Designing a nanobody against an ArsR family regulator

The target is an ArsR family transcriptional regulator from Natrialbaceae: MPEQQPSDLEDHPPSTKLVYKVLEYADEPLTQAEIKTEAQLTQRTVYNALGDLQEIDLVESRPYTDDLRKRLYSLK

The starting binder is a nanobody, numbered sequentially along its chain: QVQLQESGGGLVQPGGSLRLSCAASGSTDNIMWMGWYRQAPGKQREQVATIDMFGNTDYADSVKGRFTISRDNAKNTVYLQMNSLKPEDTAVYYCNALWVDDGDEEQDSWGQGTQVTVSS

Backbone model:
């Protein structure tokens, strides 16, 4: 399969699709800051993209052990 | 540019309940997280509970099952429902918001704190 973009993403902005791809290529769960760096997007854009991806159940998050405000993100 | 106002602290007996409120004003569209910290005399400030703008919540182990954080988007207000209070919950509780300024930099805003006292 040359591409694995779920159909749920068809109507989402390019930035949301890019964040999905960053997580798809990642070897491990990523923080928001790591996603920002990889995607070259603003923090606000990454945050909104992650919100959309969680809402449509393509992305999950879990707490980072040392800071309740930091979460690790990965594909479901 | 985000201002926070806490309310709801007070004196309560062990086993009792309190509800803290934190109203945000200013650049509220830029808030990524809100939450509560607490500081008891002679101890370091510790995180208690957080909520993001998508409704994900996290809690310190010491309060799981007893405290519930929630948010009212229409009022830009976050609540901390504290049940089954114990003397060790006695502290000044601070509301915190993490937000992003016009330069895409993270900023913290803090309330002035509200005292919670659980008498044994």

Every structure here is a prediction, and every change in binding is computed rather than measured.

What does Val100Leu do in the binder's CDR3 loop, where valine only grazes the target's Gln43? Predicted binding improves, and this variant becomes the parent, the best design so far and the base for further edits. Leucine packs against the target's Gln43 and Arg44, probably because its extra carbon extends its reach.

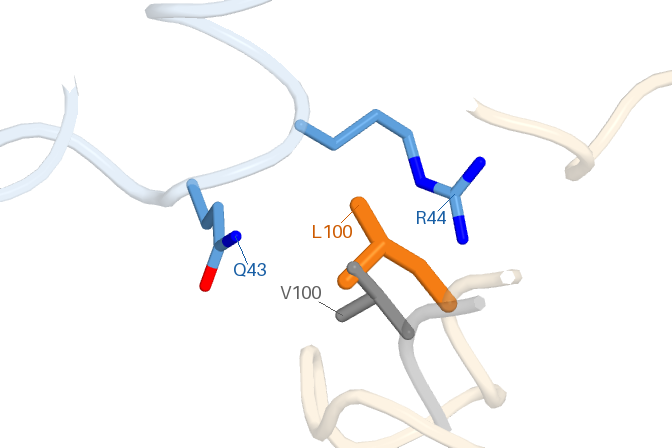
Val100Leu beside the target's Gln43 and Arg44, with the old side chain gray, the new one orange and target residues blue. Dashes in these pictures mark polar contacts in a single prediction; the text follows the consensus of the predictions, so the two can differ.

How does Trp33Lys + Leu100Val fare? Trp33, in CDR1, rests against the target's Gln32 and Arg69 and hydrogen bonds to the Arg69 backbone, while Leu100 has the packing just described. The variant underperforms badly in silico, with no reliable bound pose. Lysine may be repelled by Arg69, though the leucine is lost too.

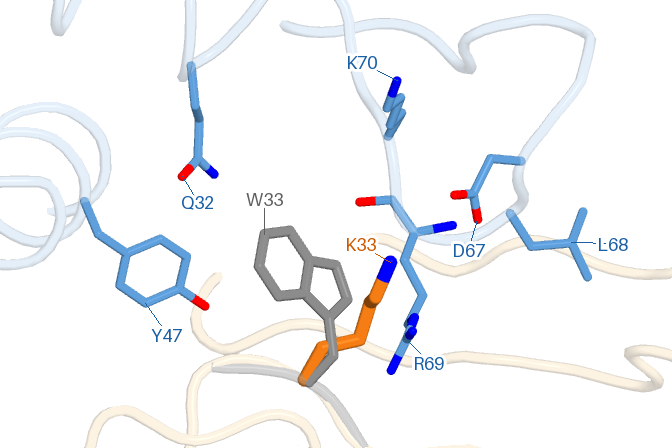
Trp33Lys overlaid on the parent's pose, near the target's Gln32, Arg69 and neighbors.

What about Leu98Ile, at a CDR3 residue that lies against the target's Arg69? The modelled interaction gets weaker, so the parent stays. Isoleucine still touches Arg69 and the binder's Tyr37 gains a hydrogen bond to it, but the binder's Thr50 loses its packing there. Branching closer to the backbone may alter how the arginine sits.

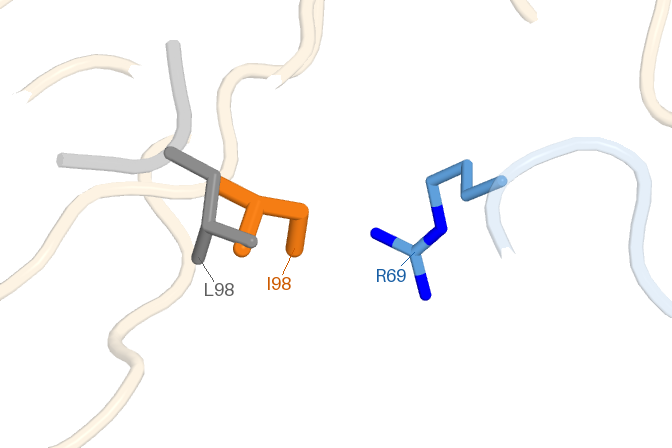
Leu98Ile beside the target's Arg69.

What happens with Asn30Asp + Met32Gln + Trp33Phe, all in CDR1? Asn30 hydrogen bonds to the target's Arg44, Met32 meets its Tyr47 through packing and a backbone hydrogen bond, and Trp33 touches its Gln32 and Arg69. Predicted binding is essentially unchanged, and the edits are dropped. Asp30 forms a salt bridge with Arg44, and the new glutamine keeps the Tyr47 contacts while hydrogen bonding to the target's Gln43. Phe33 retains only the Arg69 packing, so gains and losses may cancel.

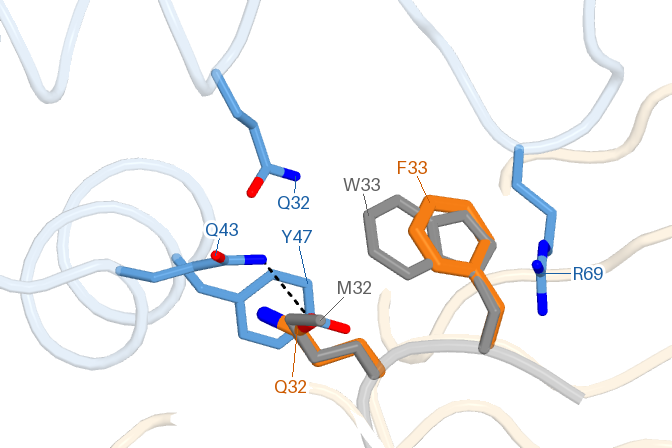
Met32Gln and Trp33Phe with the target's Gln32, Gln43, Tyr47 and Arg69.

How does Trp33Val fare, replacing the large ring that touches the target's Gln32 and Arg69? It outperforms the parent in silico and takes its place. Valine still packs against Arg69, and the binder's framework residue Tyr37 gains a hydrogen bond to that arginine. A smaller neighbor may let Arg69 settle more comfortably against the binder.

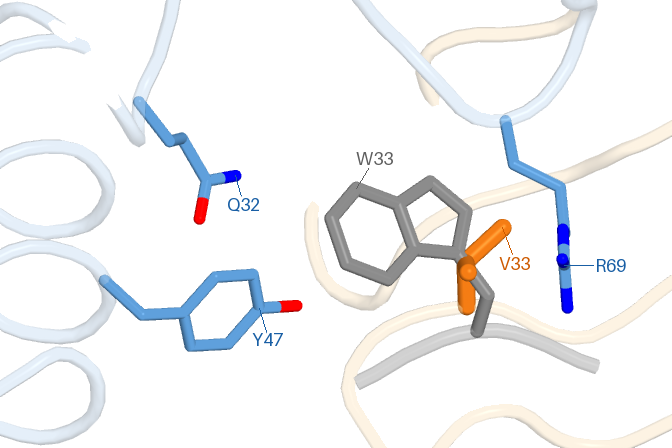
Trp33Val with the target's Gln32, Tyr47 and Arg69.

What comes of Asn30Thr + Val33Ile + Leu100Gln? Asn30 hydrogen bonds to the target's Arg44, and Val33 contacts its Arg69. Leu100 packs against Gln43 and Arg44, now with a backbone hydrogen bond to the latter. Predicted binding is sharply reduced, and no dependable pose emerges. A polar glutamine may be a poor substitute for leucine's packing, but any of the edits could be responsible.

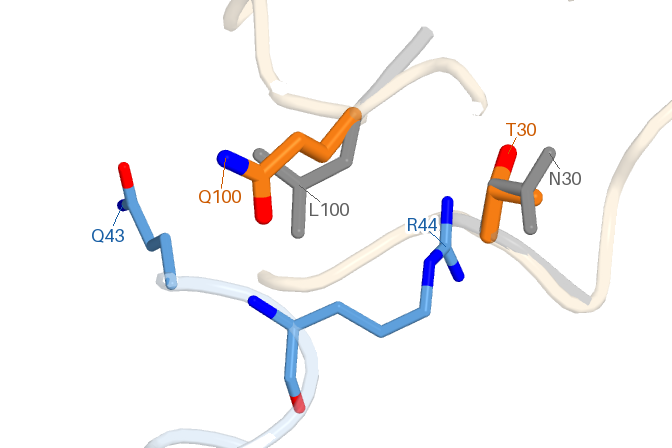
Leu100Gln and Asn30Thr overlaid on the parent's pose, by the target's Gln43 and Arg44.

And Thr57Ile + Asn96His + Asp101Glu? Thr57 in CDR2 and Asp101 in CDR3 only brush the target's Arg71 and Arg44, respectively, whereas Asn96 hydrogen bonds to its Arg69. The modelled interaction gets much weaker, and the binder cannot be placed with confidence. One suspect is histidine, whose ring could crowd Arg69, although it is not tested alone.

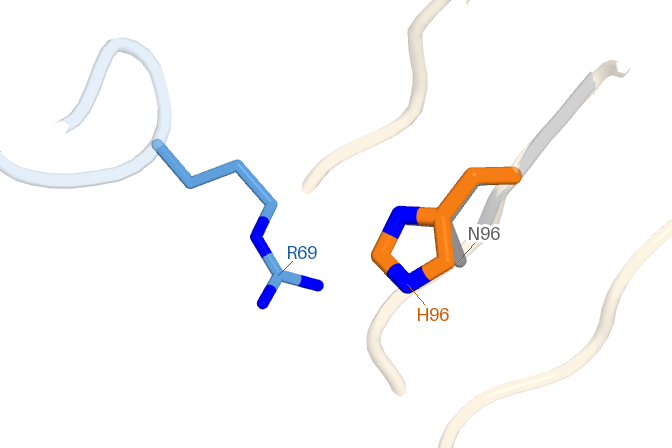
Asn96His overlaid on the parent's pose, next to the target's Arg69.

What does Asn30Ser do to a residue that hydrogen bonds to the target's Arg44? Predicted binding holds about level, and the parent is kept. The shorter serine hardly reaches Arg44, which suggests that this bond contributes little.

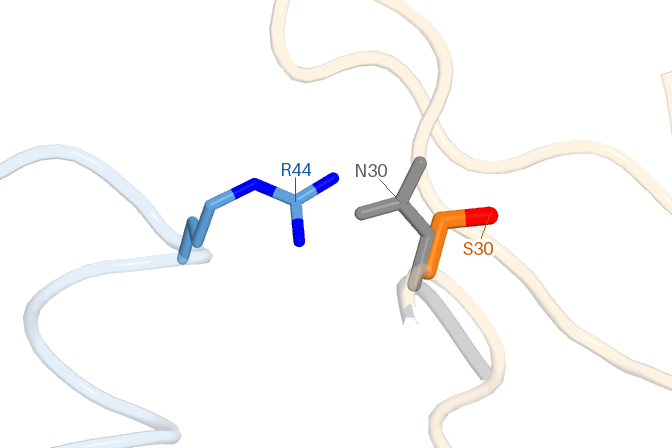
Asn30Ser near the target's Arg44.

How does the binder respond to Phe54Arg + Thr57Pro + Leu100Val? Phe54, in CDR2, lies on the target's helix at Tyr47 and Gly51, Thr57 skims its Arg71, and Leu100 contacts its Gln43 and Arg44. This variant falls far below the parent in silico. The pose shifts, with Arg54 forming salt bridges to the target's Asp52 and Glu55. The binder's Met32 loses its backbone bond to Tyr47, Val33 leaves Arg69, and the framework's Gln47 loses its bond to the target's Asp67. The new charge may draw the binder out of position, at a cost the salt bridges do not repay.

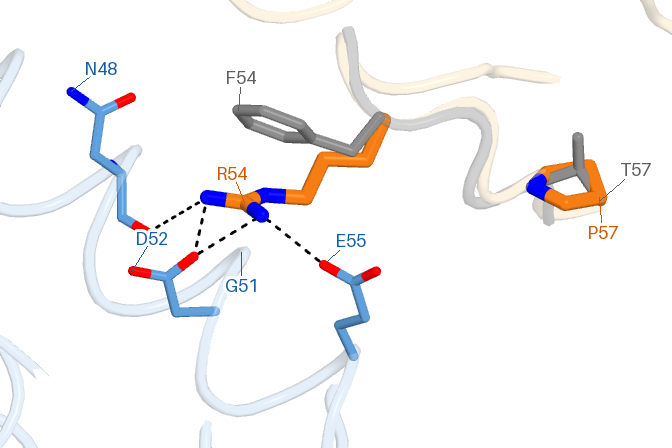
Phe54Arg and Thr57Pro with the target's Asn48, Gly51, Asp52 and Glu55, the parent overlaid on the variant's pose.

What about Val33Trp + Asp58Val + Asp104Gln? Val33 touches the target's Arg69. Asp58, in CDR2, packs against its Pro63 and Leu68 and forms a salt bridge with its Arg71. Asp104, in CDR3, sits against the target's Thr42 and Gln43 and hydrogen bonds to the backbone of Gln43 and Arg44. Predicted binding drops steeply, leaving no trustworthy pose. Earlier designs held a pose with Trp33, so suspicion falls on removing the aspartates from a positively charged surface.

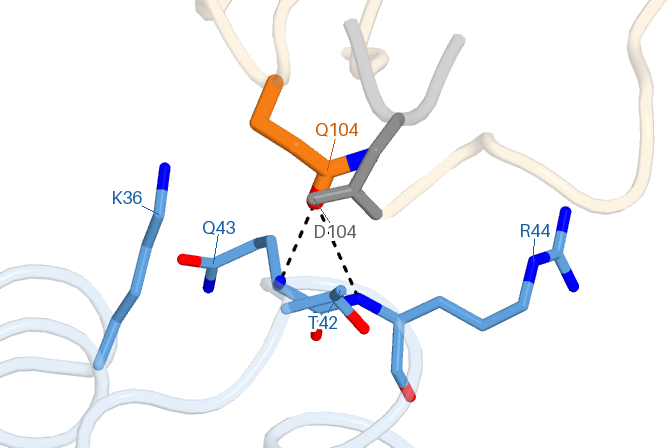
Asp104Gln with the target's Lys36, Thr42, Gln43 and Arg44.

What does Leu100Phe make of leucine's place against the target's Gln43 and Arg44? The modelled interaction becomes far weaker. Phenylalanine packs against the same residues, and the binder's Asp104 gains a salt bridge to the target's Lys36. However, Asp104 loses its bond to the Arg44 backbone, and the binder's Gln47 loses its bond to Asp67. The ring may be too bulky, although these changes only partly explain so large a drop.

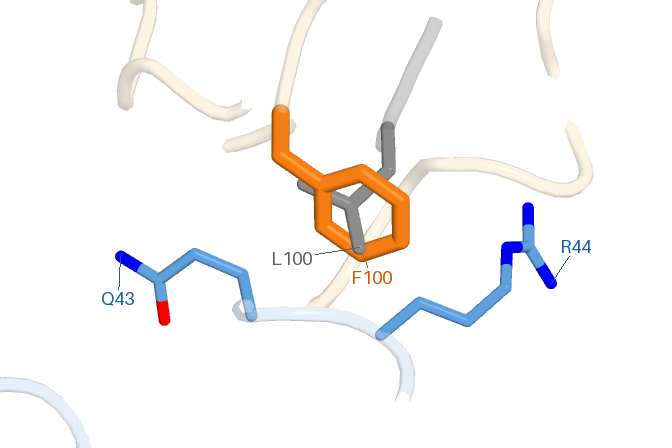
Leu100Phe against the target's Gln43 and Arg44.

How does Phe54Trp + Tyr59His play out in CDR2? Phe54 covers the target's Tyr47 and Gly51, while Tyr59 makes only glancing contact with its Leu68. Predicted binding is improved, and both edits pass into the new parent. Tryptophan keeps the old contacts and spreads onto the target's Leu50, Gln54 and Tyr73, while His59 stays marginal. In CDR3, Asp104 gains the Lys36 salt bridge as Leu100 and Glu106 lose some contacts. The broader aromatic surface is the likeliest source of the gain, though the edits come together.

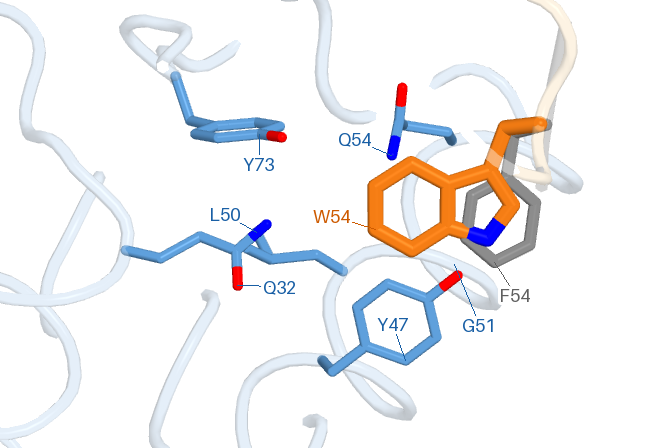
Phe54Trp among the target's Tyr47, Leu50, Gly51, Gln54 and Tyr73.

What follows from Leu98Ile + Asp108Asn in CDR3? Leu98 now only grazes the target's Arg69, and Asp108 forms a salt bridge with it. The pair underperforms the parent by a wide margin in silico. Ile98 packs against Arg69 and Asn108 hydrogen bonds to it, but the binder's Asn96 and Gln47 lose their bonds to Arg69 and Asp67, respectively. Isoleucine was already unfavorable alone, and removing the arginine's charge partner probably adds to the cost.

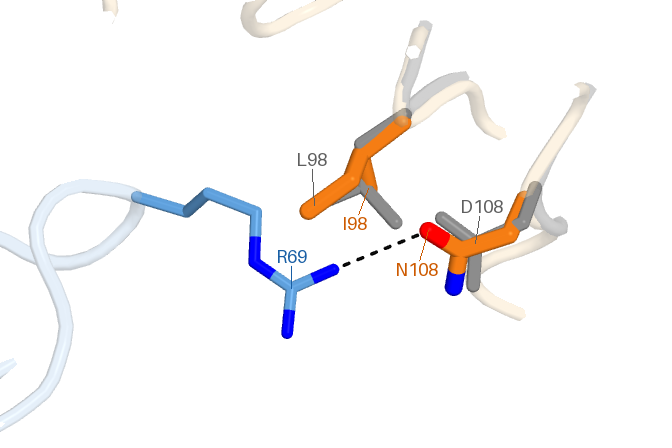
Asp108Asn and Leu98Ile around the target's Arg69.

What does Leu100Val do on its own in this parent, where leucine still lies against the target's Gln43 and Arg44? Predicted binding is reduced, so leucine stays. Valine reaches only Gln43, and added contacts from the binder's Met32 and Met53 apparently do not make up for losing Arg44. This mirrors the first trial.

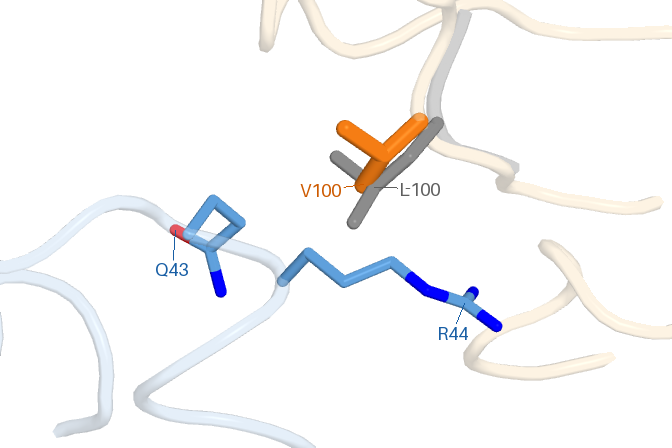
Leu100Val beside the target's Gln43 and Arg44.

And Trp54Phe + Asp58Val? Trp54 spans the target's patch from Tyr47 to Tyr73, and Asp58 pairs with its Arg71 while touching Pro63 and Leu68. The modelled interaction weakens, and neither edit is kept. Phenylalanine covers only Tyr47 and Gly51, valine keeps the packing without the salt bridge, and the binder's Gln47 again loses its bond to Asp67. The result fits a preference for tryptophan, though either edit could contribute.

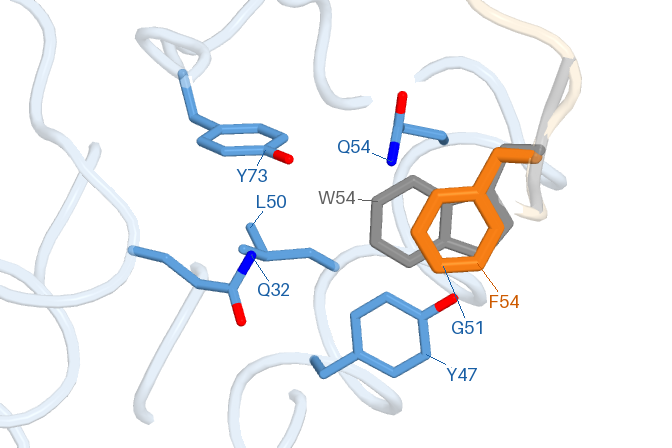
Trp54Phe among the target's Tyr47, Leu50, Gly51, Gln54 and Tyr73.

How does Met53Gly + Thr57Pro + Leu100Val fare? In CDR2, Met53 and Thr57 lightly touch the target's Tyr47 and Arg71, respectively, while Leu100 packs against its Gln43 and Arg44. The combination outperforms the parent in silico and is carried forward whole. Gly53 and Pro57 remain marginal, and Val100 touches only Gln43. The binder's Met32 gains packing on Gln43, and its Asn56 loses a bond to the target's Gln54. These contacts do not explain the gain. Since valine alone was unfavorable, glycine or proline may help by changing the shape or flexibility of CDR2.

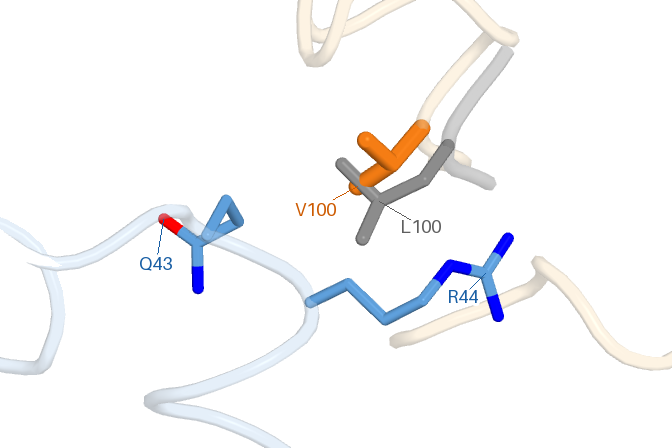
Leu100Val with the target's Gln43 and Arg44.

What happens with Thr28Ile + Asp58Ala + Glu106Arg? Thr28, in CDR1, has no lasting contact with the target, Asp58 holds its salt bridge to the target's Arg71, and Glu106 in CDR3 brushes the target's Gln43. Predicted binding barely moves, so the parent stays. Ala58 still packs against Pro63 and Leu68. New hydrogen bonds, from the binder's Arg106 to Gln43, Asn56 to Gln54 and the Pro57 backbone to Arg71, may offset the lost salt bridge, or that bridge may matter little.

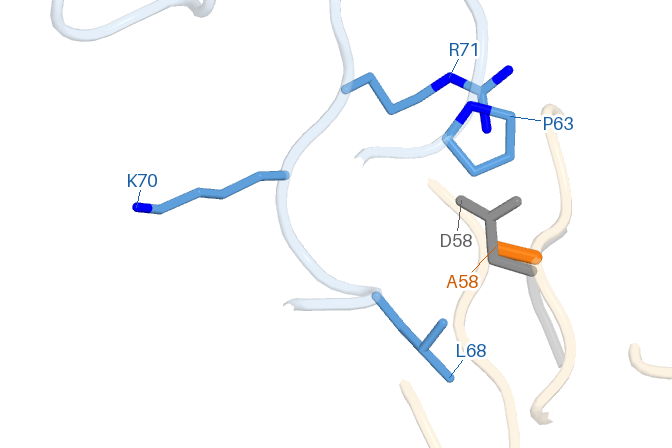
Asp58Ala with the target's Pro63, Leu68, Lys70 and Arg71.

What about Asp29Glu, at a CDR1 position with no consistent target contact? The variant performs about as well as the parent in silico and is not adopted. Glutamate makes no stable contact either, so the extra length probably just extends into solvent.

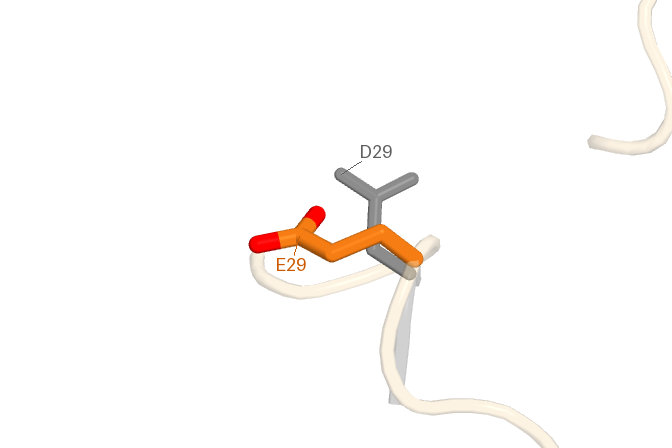
Asp29Glu, with no target residue close enough to be drawn.

The best design overall is the parent produced by Met53Gly + Thr57Pro + Leu100Val: QVQLQESGGGLVQPGGSLRLSCAASGSTDNIMVMGWYRQAPGKQREQVATIDGWGNPDHADSVKGRFTISRDNAKNTVYLQMNSLKPEDTAVYYCNALWVDDGDEEQDSWGQGTQVTVSS

It differs from the start by Trp33Val + Met53Gly + Phe54Trp + Thr57Pro + Tyr59His, with position 100 back at valine. Its predicted binding is greatly improved over the start, and its interface is modelled with confidence.

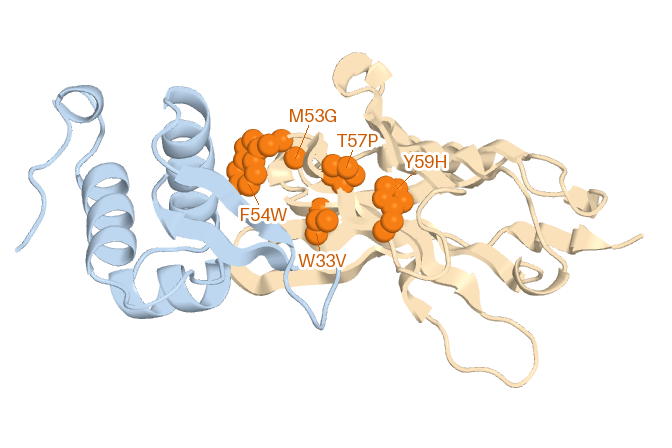
The final complex, with the target pale blue, the binder pale orange and side chains that differ from the start as orange spheres.

The predictions favor a binder that surrounds the target's Arg69 with a compact valine at 33, leucine at 98, hydrogen bond partners at Tyr37 and Asn96, and a negative charge at Asp108. Next to these, the binder's Gln47 and Thr50 hold the target's loop at Asp67 and Leu68. The patch around the target's Tyr47, Leu50, Gly51 and Tyr73 appears to suit a broad aromatic side chain at binder position 54, with tryptophan in the best design.

Around the target's Lys36 and Thr42 to Arg44, the favored designs keep Asp104 and a modest aliphatic residue at 100. Leucine beats valine in direct comparisons, although valine serves alongside Gly53 and Pro57. Binder positions 29 and 30 tolerate conservative changes, and the salt bridge from Asp58 appears replaceable.

The clearest edits to avoid are phenylalanine at 100 and isoleucine at 98. Positive charge at 33 or 54, histidine at 96, glutamine at 100 and neutralizing Asp104 or Asp108 also accompany large predicted losses, but only in combination with other edits, so their individual costs remain uncertain.